A nanobody against a Streptomyces DUF6299 protein

A proline on one of the target's strands offers a binder both a nonpolar ring to lean on and a backbone oxygen that can accept hydrogen bonds. Around it lie leucines, phenylalanines, another proline and a stretch rich in glycine. The target is a DUF6299 domain-containing protein from Streptomyces, and the binder is a nanobody.

Target sequence: MRVRLALAAGILLASAVTPFAHAEGTDDLSVDGYGILGADGTVTLSGSYRCLDDSDGPVFVGSTLVQGARSAGIGGTRAVCDGHLHEWINTSVVKEPAYRPGAARVQATLVQLTAGRTGLPTPDFLAVAESAVELR

Starting nanobody: EVQLVESGGGVVQPGRSLRLSCAASGFTLSNYMMHWVRQAPGKGLEWIGNIFLPWLILYNPSLKSLVTISRDDSTNTLYLQMNSLRAEDTAIYYCARTDDAENPREYWGKGTLVTVSS

Predicted complex (target, then binder):
Amino acid sequence: MRVRLALAAGILLASAVTPFAHAEGTDDLSVDGYGILGADGTVTLSGSYRCLDDSDGPVFVGSTLVQGARSAGIGGTRAVCDGHLHEWINTSVVKEPAYRPGAARVQATLVQLTAGRTGLPTPDFLAVAESAVELR
Amino acid sequence: EVQLVESGGGVVQPGRSLRLSCAASGFTLSNYMMHWVRQAPGKGLEWIGNIFLPWLILYNPSLKSLVTISRDDSTNTLYLQMNSLRAEDTAIYYCARTDDAENPREYWGKGTLVTVSS
Repeated sequence: MRVRLALAAGILLASAVTPFAHAEGTDDLSVDGYGILGADGTVTLSGSYRCLDDSDGPVFVGSTLVQGARSAGIGGTRAVCDGHLHEWINTSVVKEPAYRPGAARVQATLVQLTAGRTGLPTPDFLAVAESAVELR
Repeated sequence: EVQLVESGGGVVQPGRSLRLSCAASGFTLSNYMMHWVRQAPGKGLEWIGNIFLPWLILYNPSLKSLVTISRDDSTNTLYLQMNSLRAEDTAIYYCARTDDAENPREYWGKGTLVTVSS
């Protein structure tokens, strides 16, 4: 069973918080409660994921860091979908304007690229997560 | 409402570079998976690559060394940079948007013709 999420406005990911009962053998995504800031503007976000099956196409973990009006995509990770829990770690350098230590929010997605009707890659959102984080 | 308008096509000599633009309106381009696709005369559609959110860009492996996809979120415009153009790159170039698998809609521009000719 998939969680349907409309990404038409980006911000809608924040409103898709659902109280799923996590059962072994379902897709899952979590965000650690902190992020790491390097002196050079490097941002590192992390968490855990699980996906069962990538036979229909590759699966990725993506993340977006939001602090005040600042919003930027932070790397992406190719997922291993074998039904086991794995860590994801996404890193990007963000210099202008830089993020600051303190409260922020992460929006993460577990997305599969499947073939659409014409064969074009089409996103299928397997899981979404949003969490408050402390940037350190 | 949703519109995609490609531009920047034309006649170009072999070996030159060309940048195509796709102006999007009626939606925020960075929230959707966007593609470049081309169709050479008498041939089927060939997917060039896509861009999705700021963190995911994928290319057709046969074209990866020749093309770069980018976008400018402030102008809501998608770009295709093509280098070292050859006669076989003559095609109509389209940009397209695909929605998620639960609402599988596709939106296409009208295309821009690139002719590579000496």

All structures here are computed, and each effect on binding is judged from the predicted interface, not measured. Numbering runs sequentially along each chain, without an antibody scheme.

That proline is target Pro121. In the starting design, binder Met33, His35 and Trp47 lie against it, while His35 and Thr98 hydrogen-bond to its backbone. The binder's CDR2 loop covers target Phe60 and nearby glycines, and CDR3 runs along the stretch from target Thr118 to Phe125.

We begin in CDR3, where binder Asn103 only grazes target Arg4. What does the nonpolar substitution N103I do?

Result: It is predicted to be neutral and is not kept. Ile103 finds no lasting contact, while the pose shifts and brings binder Asp100 near the like charge of target Asp124. The asparagine probably contributes little.

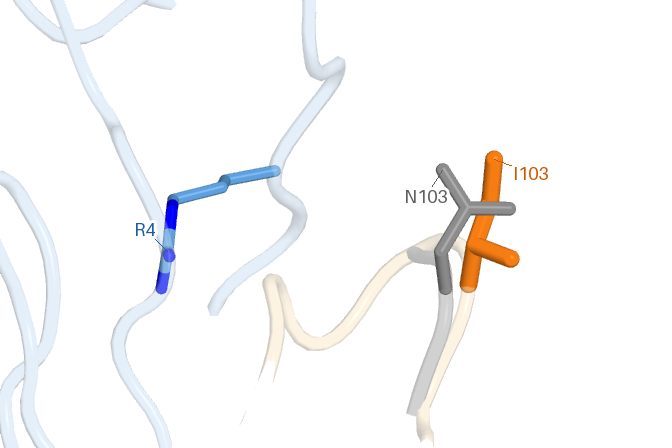
N103I beside target Arg4, with the old side chain in gray, the new one in orange and the target in blue. Throughout, dashed lines are the polar contacts of just the one model drawn; the text follows the consensus of the predictions, so the two can differ.

Binder Asn31, in CDR1, has no regular partner on the target. What happens with N31I?

Result: The modelled interaction stays about the same, so Asn31 remains. Isoleucine also lacks a partner, and a hydrophobic side chain presumably offers little without a surface to bury against.

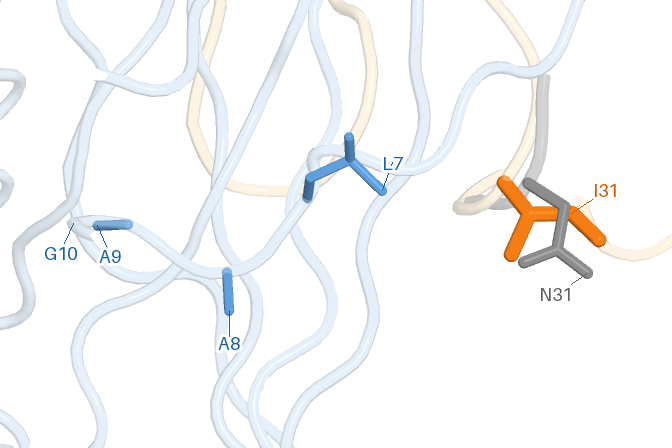
N31I with target Leu7, Ala8, Ala9 and Gly10.

Return to binder Asn103 and its faint contact with target Arg4. How does N103D, which adds a negative charge, fare?

Result: This too is predicted to be neutral and is set aside. Aspartate can pair with arginine, but here it forms no persistent contact. Both rounds at this position suggest that it is peripheral.

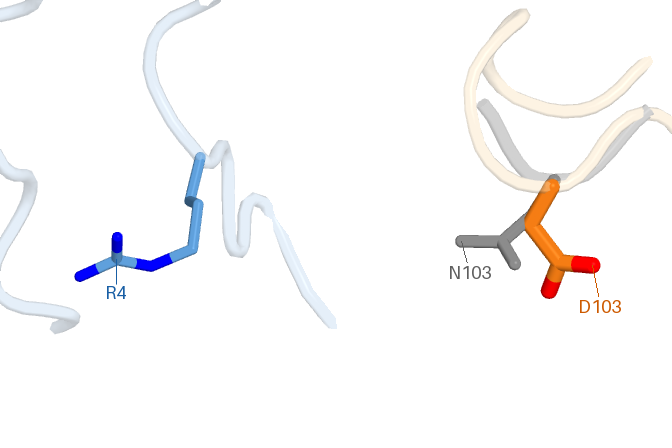
N103D with target Arg4.

The next round combines Y32R in CDR1 with E106G in CDR3. Binder Tyr32 has no stable target contact, while Glu106 rests against target Thr118 and hydrogen-bonds to it. What would you expect?

Result: The predicted effect is strongly negative, and the pair is dropped. The nanobody can no longer be placed reliably, so its new contacts are unknown. Glycine cannot supply a side-chain bond to Thr118, but Arg32 might also disturb the binder's own loops.

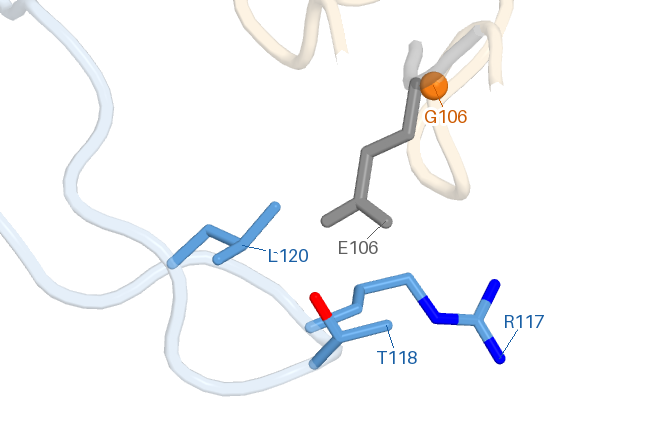
E106G, laid onto the earlier design's pose, with target Arg117, Thr118 and Leu120.

In CDR2, binder Phe52 lies against target Pro123 and Phe125. What follows from F52L, which is still hydrophobic but no longer aromatic?

Result: The modelled interaction gets much weaker, with no dependable binding arrangement, and Phe52 stays. A flat aromatic ring stacks well on proline and phenylalanine, and the smaller, branched leucine probably cannot cover the same surface.

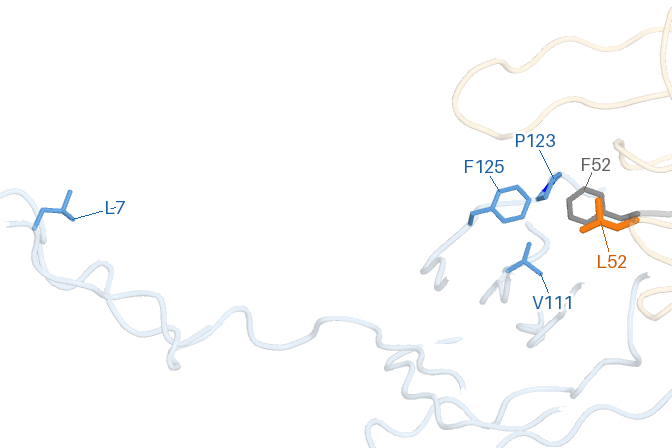
F52L with target Leu7, Val111, Pro123 and Phe125.

Binder Thr98 touches target Leu120 and bonds to the Pro121 backbone, while binder Glu106 bonds to target Thr118. What if T98V and E106F make both CDR3 positions nonpolar?

Result: The pair is predicted to be highly deleterious and is discarded. No trustworthy pose emerges. Valine resembles threonine in shape, but neither new side chain can make the old hydrogen bonds, and either loss could be responsible.

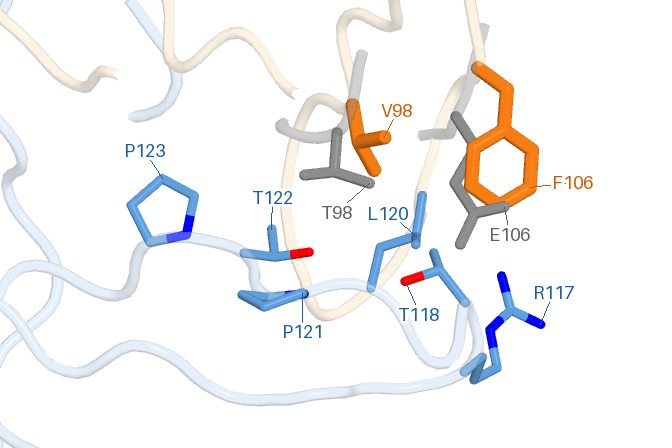
T98V and E106F with target Arg117, Thr118 and Leu120 through Pro123.

Binder Trp55, in CDR2, spreads over target Phe60, Gly62, Gly75 and Val111, and binder Glu102, in CDR3, forms a salt bridge with target Arg4. How do W55Y and E102W perform together?

Result: Predicted binding falls sharply, the placement becomes uncertain, and neither is retained. Glycines leave room for a broad ring to approach the backbone, which may suit tryptophan better than tyrosine. The loss of charge and added bulk at 102 are other possible causes.

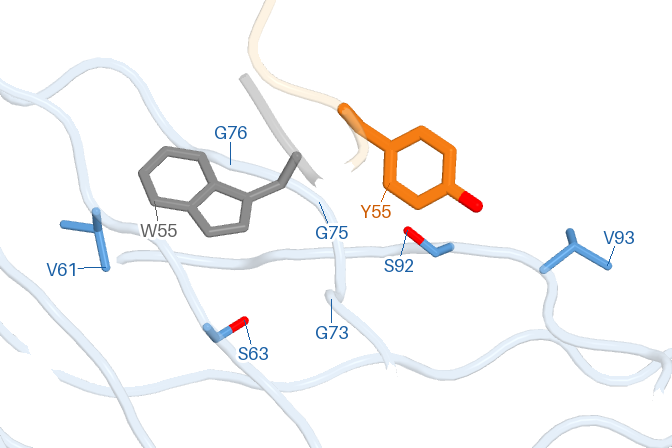
W55Y with target Val61, Ser63, Gly73, Gly75 and Gly76.

Now take binder Thr98 alone, seated against target Leu120 and bonded to Pro121. What does T98Q, a longer polar side chain, bring?

Result: The predicted effect is large and negative, and the starting nanobody remains the best design so far. The variant has no convincing pose. Glutamine can donate a hydrogen bond, but its donor probably reaches too far for a spot that suits threonine's hydroxyl.

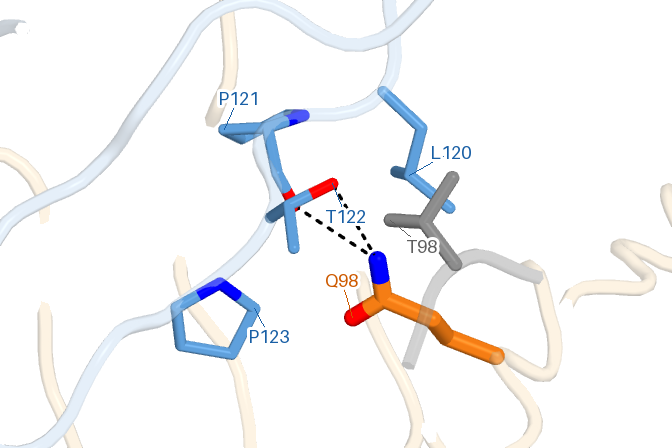
T98Q with target Leu120, Pro121, Thr122 and Pro123.

Binder Pro54, in CDR2, sits against target Gly73. What comes of P54D, which trades the rigid ring for a small acid?

Result: The substitution is predicted to be beneficial and enters the best design so far. Asp54 only brushes Gly73, while binder Glu106 gains a hydrogen bond to the backbone of target Arg117. The local contacts do not explain the gain, though removing proline may let the loop settle more comfortably.

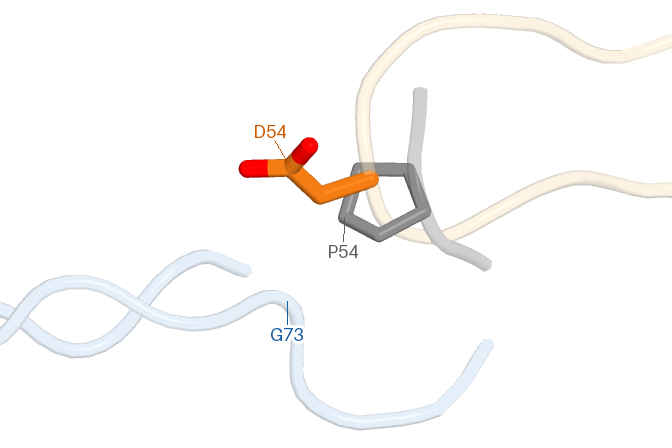
P54D with target Gly73.

With Asp54 in place, consider binder Thr98 again, beside target Leu120 and the Pro121 backbone. How does the short, charged substitution T98D do?

Result: The modelled interaction becomes far weaker and loses any clear pose, so Thr98 stays. A charged aspartate cannot donate a hydrogen bond to a backbone oxygen, and it is probably costly to bury beside leucine. Together with T98Q, this suggests that both size and donor chemistry matter.

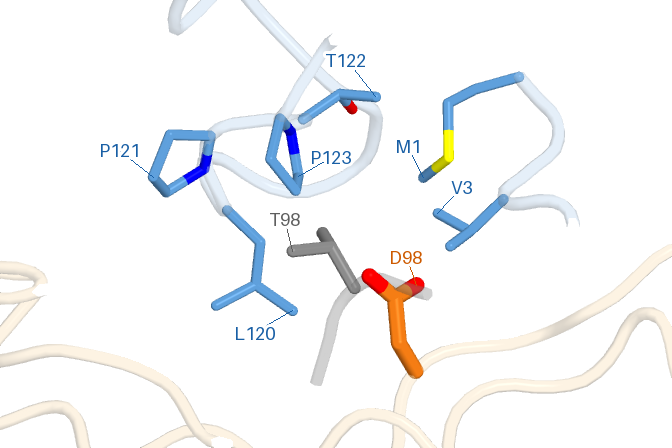
T98D with target Met1, Val3 and Leu120 through Pro123.

Binder Met33, in CDR1, nestles among target Leu113, Pro121 and Pro123. What is the effect of enlarging it with M33W?

Result: It is predicted to be strongly deleterious, and methionine is retained. The complex cannot be modelled with confidence. A flexible methionine can probably follow the contours of this hollow where a bulky, rigid indole cannot.

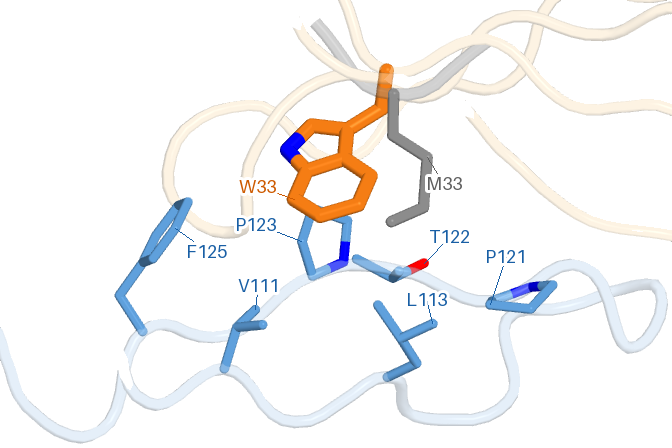
M33W with target Val111, Leu113, Pro121, Pro123 and Phe125.

In CDR3, binder Asp99 lightly touches target Thr122 and Pro123. What happens when D99N removes its charge?

Result: Predicted binding is essentially unchanged, and Asp99 stays. Asn99 skims the same residues and target Arg117. Binder Thr98 gains a hydrogen bond to target Thr122, but it and Trp47 lose contact with target Leu120, and binder Ala101 loses its backbone bond to target Pro123. These changes may offset one another.

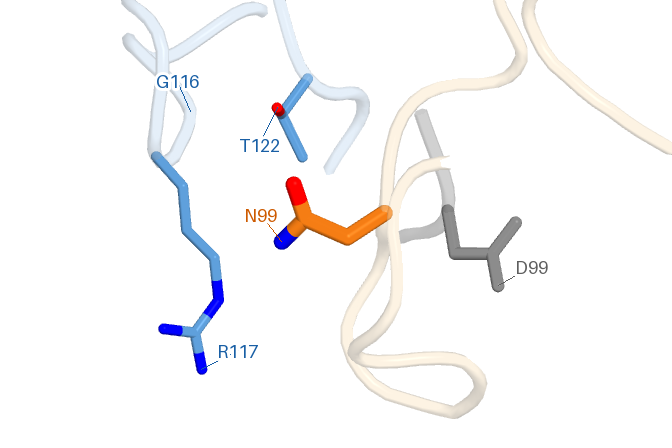
D99N with target Gly116, Arg117 and Thr122.

Its neighbor, binder Asp100, rests on target Pro123 in the best design so far. Where does reversing the charge with D100K lead?

Result: The modelled interaction gets stronger, and Lys100 is carried forward. It lies against target Phe125, while binder Asp54 now hydrogen-bonds to target Thr64 and settles onto Gly73. Removing a negative charge in the vicinity of target Asp124 is a plausible reason for the gain.

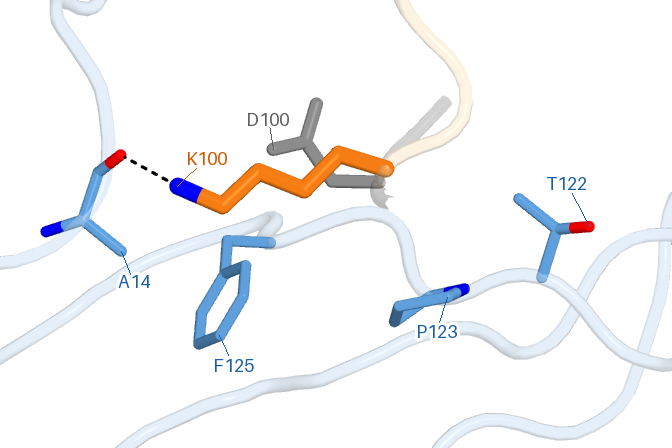
D100K with target Ala14, Thr122, Pro123 and Phe125.

Binder Lys100 now touches target Phe125, and binder Asn31 still has no regular partner. What do N31D and K100T do together?

Result: The predicted effect is positive, and both join the best design so far. Thr100 keeps the Phe125 contact, and Asp31 makes no lasting contact. The contacts do not explain the improvement, and neither substitution can take the credit alone. Position 100 does not appear to require a positive charge.

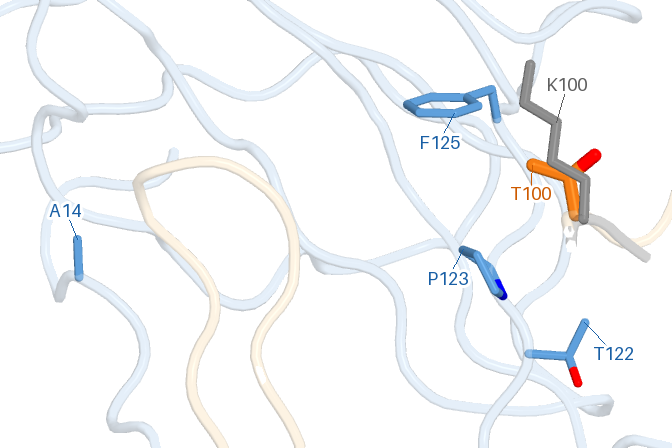
K100T with target Ala14, Thr122, Pro123 and Phe125.

Binder Trp55 now covers target Phe60, Val61, Gly62, Gly76 and Val111, while binder Glu106 hydrogen-bonds to both the side chain and the backbone of target Thr118. How does the combination of W55H and E106L turn out?

Result: The pair is predicted to be severely deleterious and is left behind, with no reliable pose from which to read new contacts. Histidine's smaller ring may cover too little of the glycine-rich surface, and leucine's side chain cannot hydrogen-bond to Thr118. Either substitution, or both, could account for the drop.

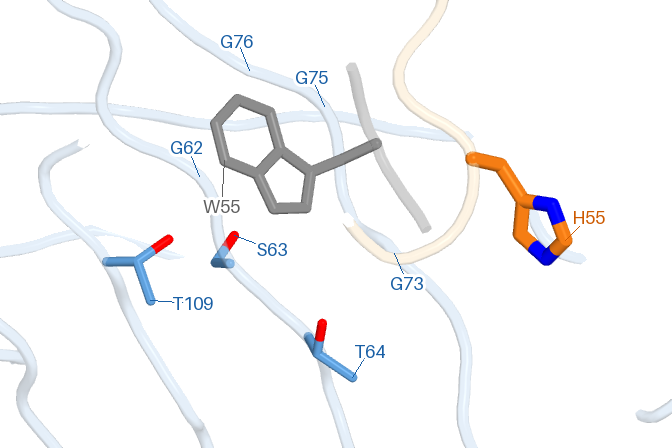
W55H, laid onto the earlier design's pose, with target Gly62, Ser63, Thr64, Gly73, Gly75, Gly76 and Thr109.

In the best design so far, binder Asp54 makes only glancing contact with target Thr64, Ser71, Ala72 and Gly73. What happens if D54P restores the proline?

Result: The modelled interaction gets weaker, so Asp54 is kept. Pro54 again sits against Gly73, showing that closer contact need not mean better predicted binding. Aspartate is favored over proline in both backgrounds, perhaps for its backbone freedom or its polarity.

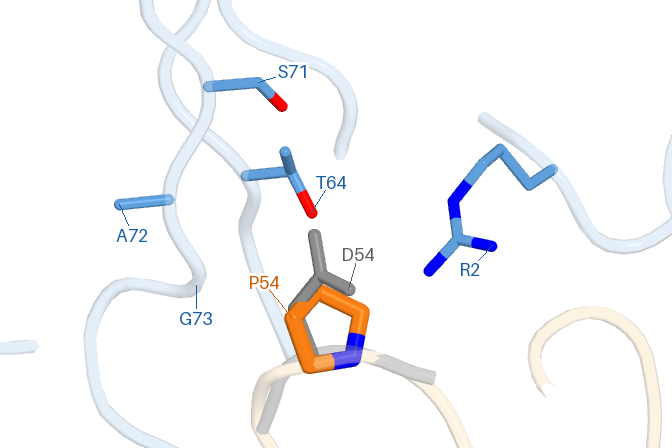
D54P with target Arg2, Thr64, Ser71, Ala72 and Gly73.

The best design overall differs from the start by N31D, P54D and D100T. Its predicted binding is far better than the starting nanobody's, and its interface is modelled with confidence.

Final nanobody: EVQLVESGGGVVQPGRSLRLSCAASGFTLSDYMMHWVRQAPGKGLEWIGNIFLDWLILYNPSLKSLVTISRDDSTNTLYLQMNSLRAEDTAIYYCARTDTAENPREYWGKGTLVTVSS

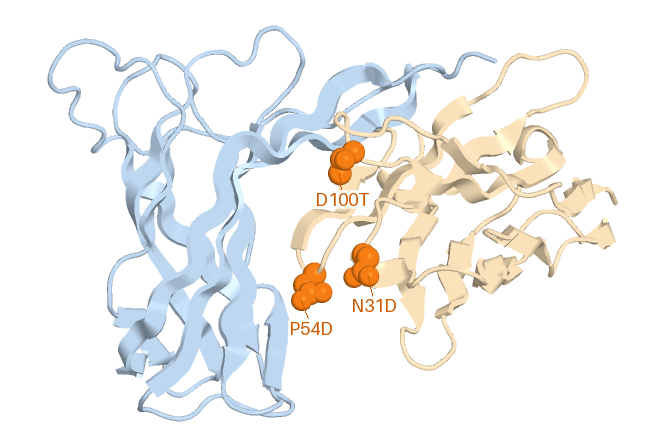
The whole final complex, with the target in pale blue, the binder in pale orange and the side chains that differ from the start as orange spheres.

What, then, does this target want from a binder? The predictions favor a closely fitted, largely nonpolar surface around target Leu120, Pro121 and Pro123, supplied by binder Met33, His35, Trp47, Phe52, Thr98 and Trp108. Single substitutions support a flexible hydrophobic side chain at 33, an aromatic ring at 52 and a small hydrogen-bond donor at 98. Binder His35, Thr98 and Ala101 also bond to the target's backbone there.

On either side, binder Trp55, Leu56 and Leu58 cover target Phe60, with the tryptophan extending over the glycines, and binder Glu106 bonds to target Thr118. The predictions favor keeping a broad ring at 55 and a hydrogen-bonding side chain at 106, though these positions change only in paired substitutions. The room for improvement appears to lie at the edges, with aspartate over proline at 54, and lysine or threonine over aspartate at 100, the threonine seen only alongside Asp31. The predictions argue against a bulky ring at 33, losing the ring at 52, and a longer or acidic side chain at 98.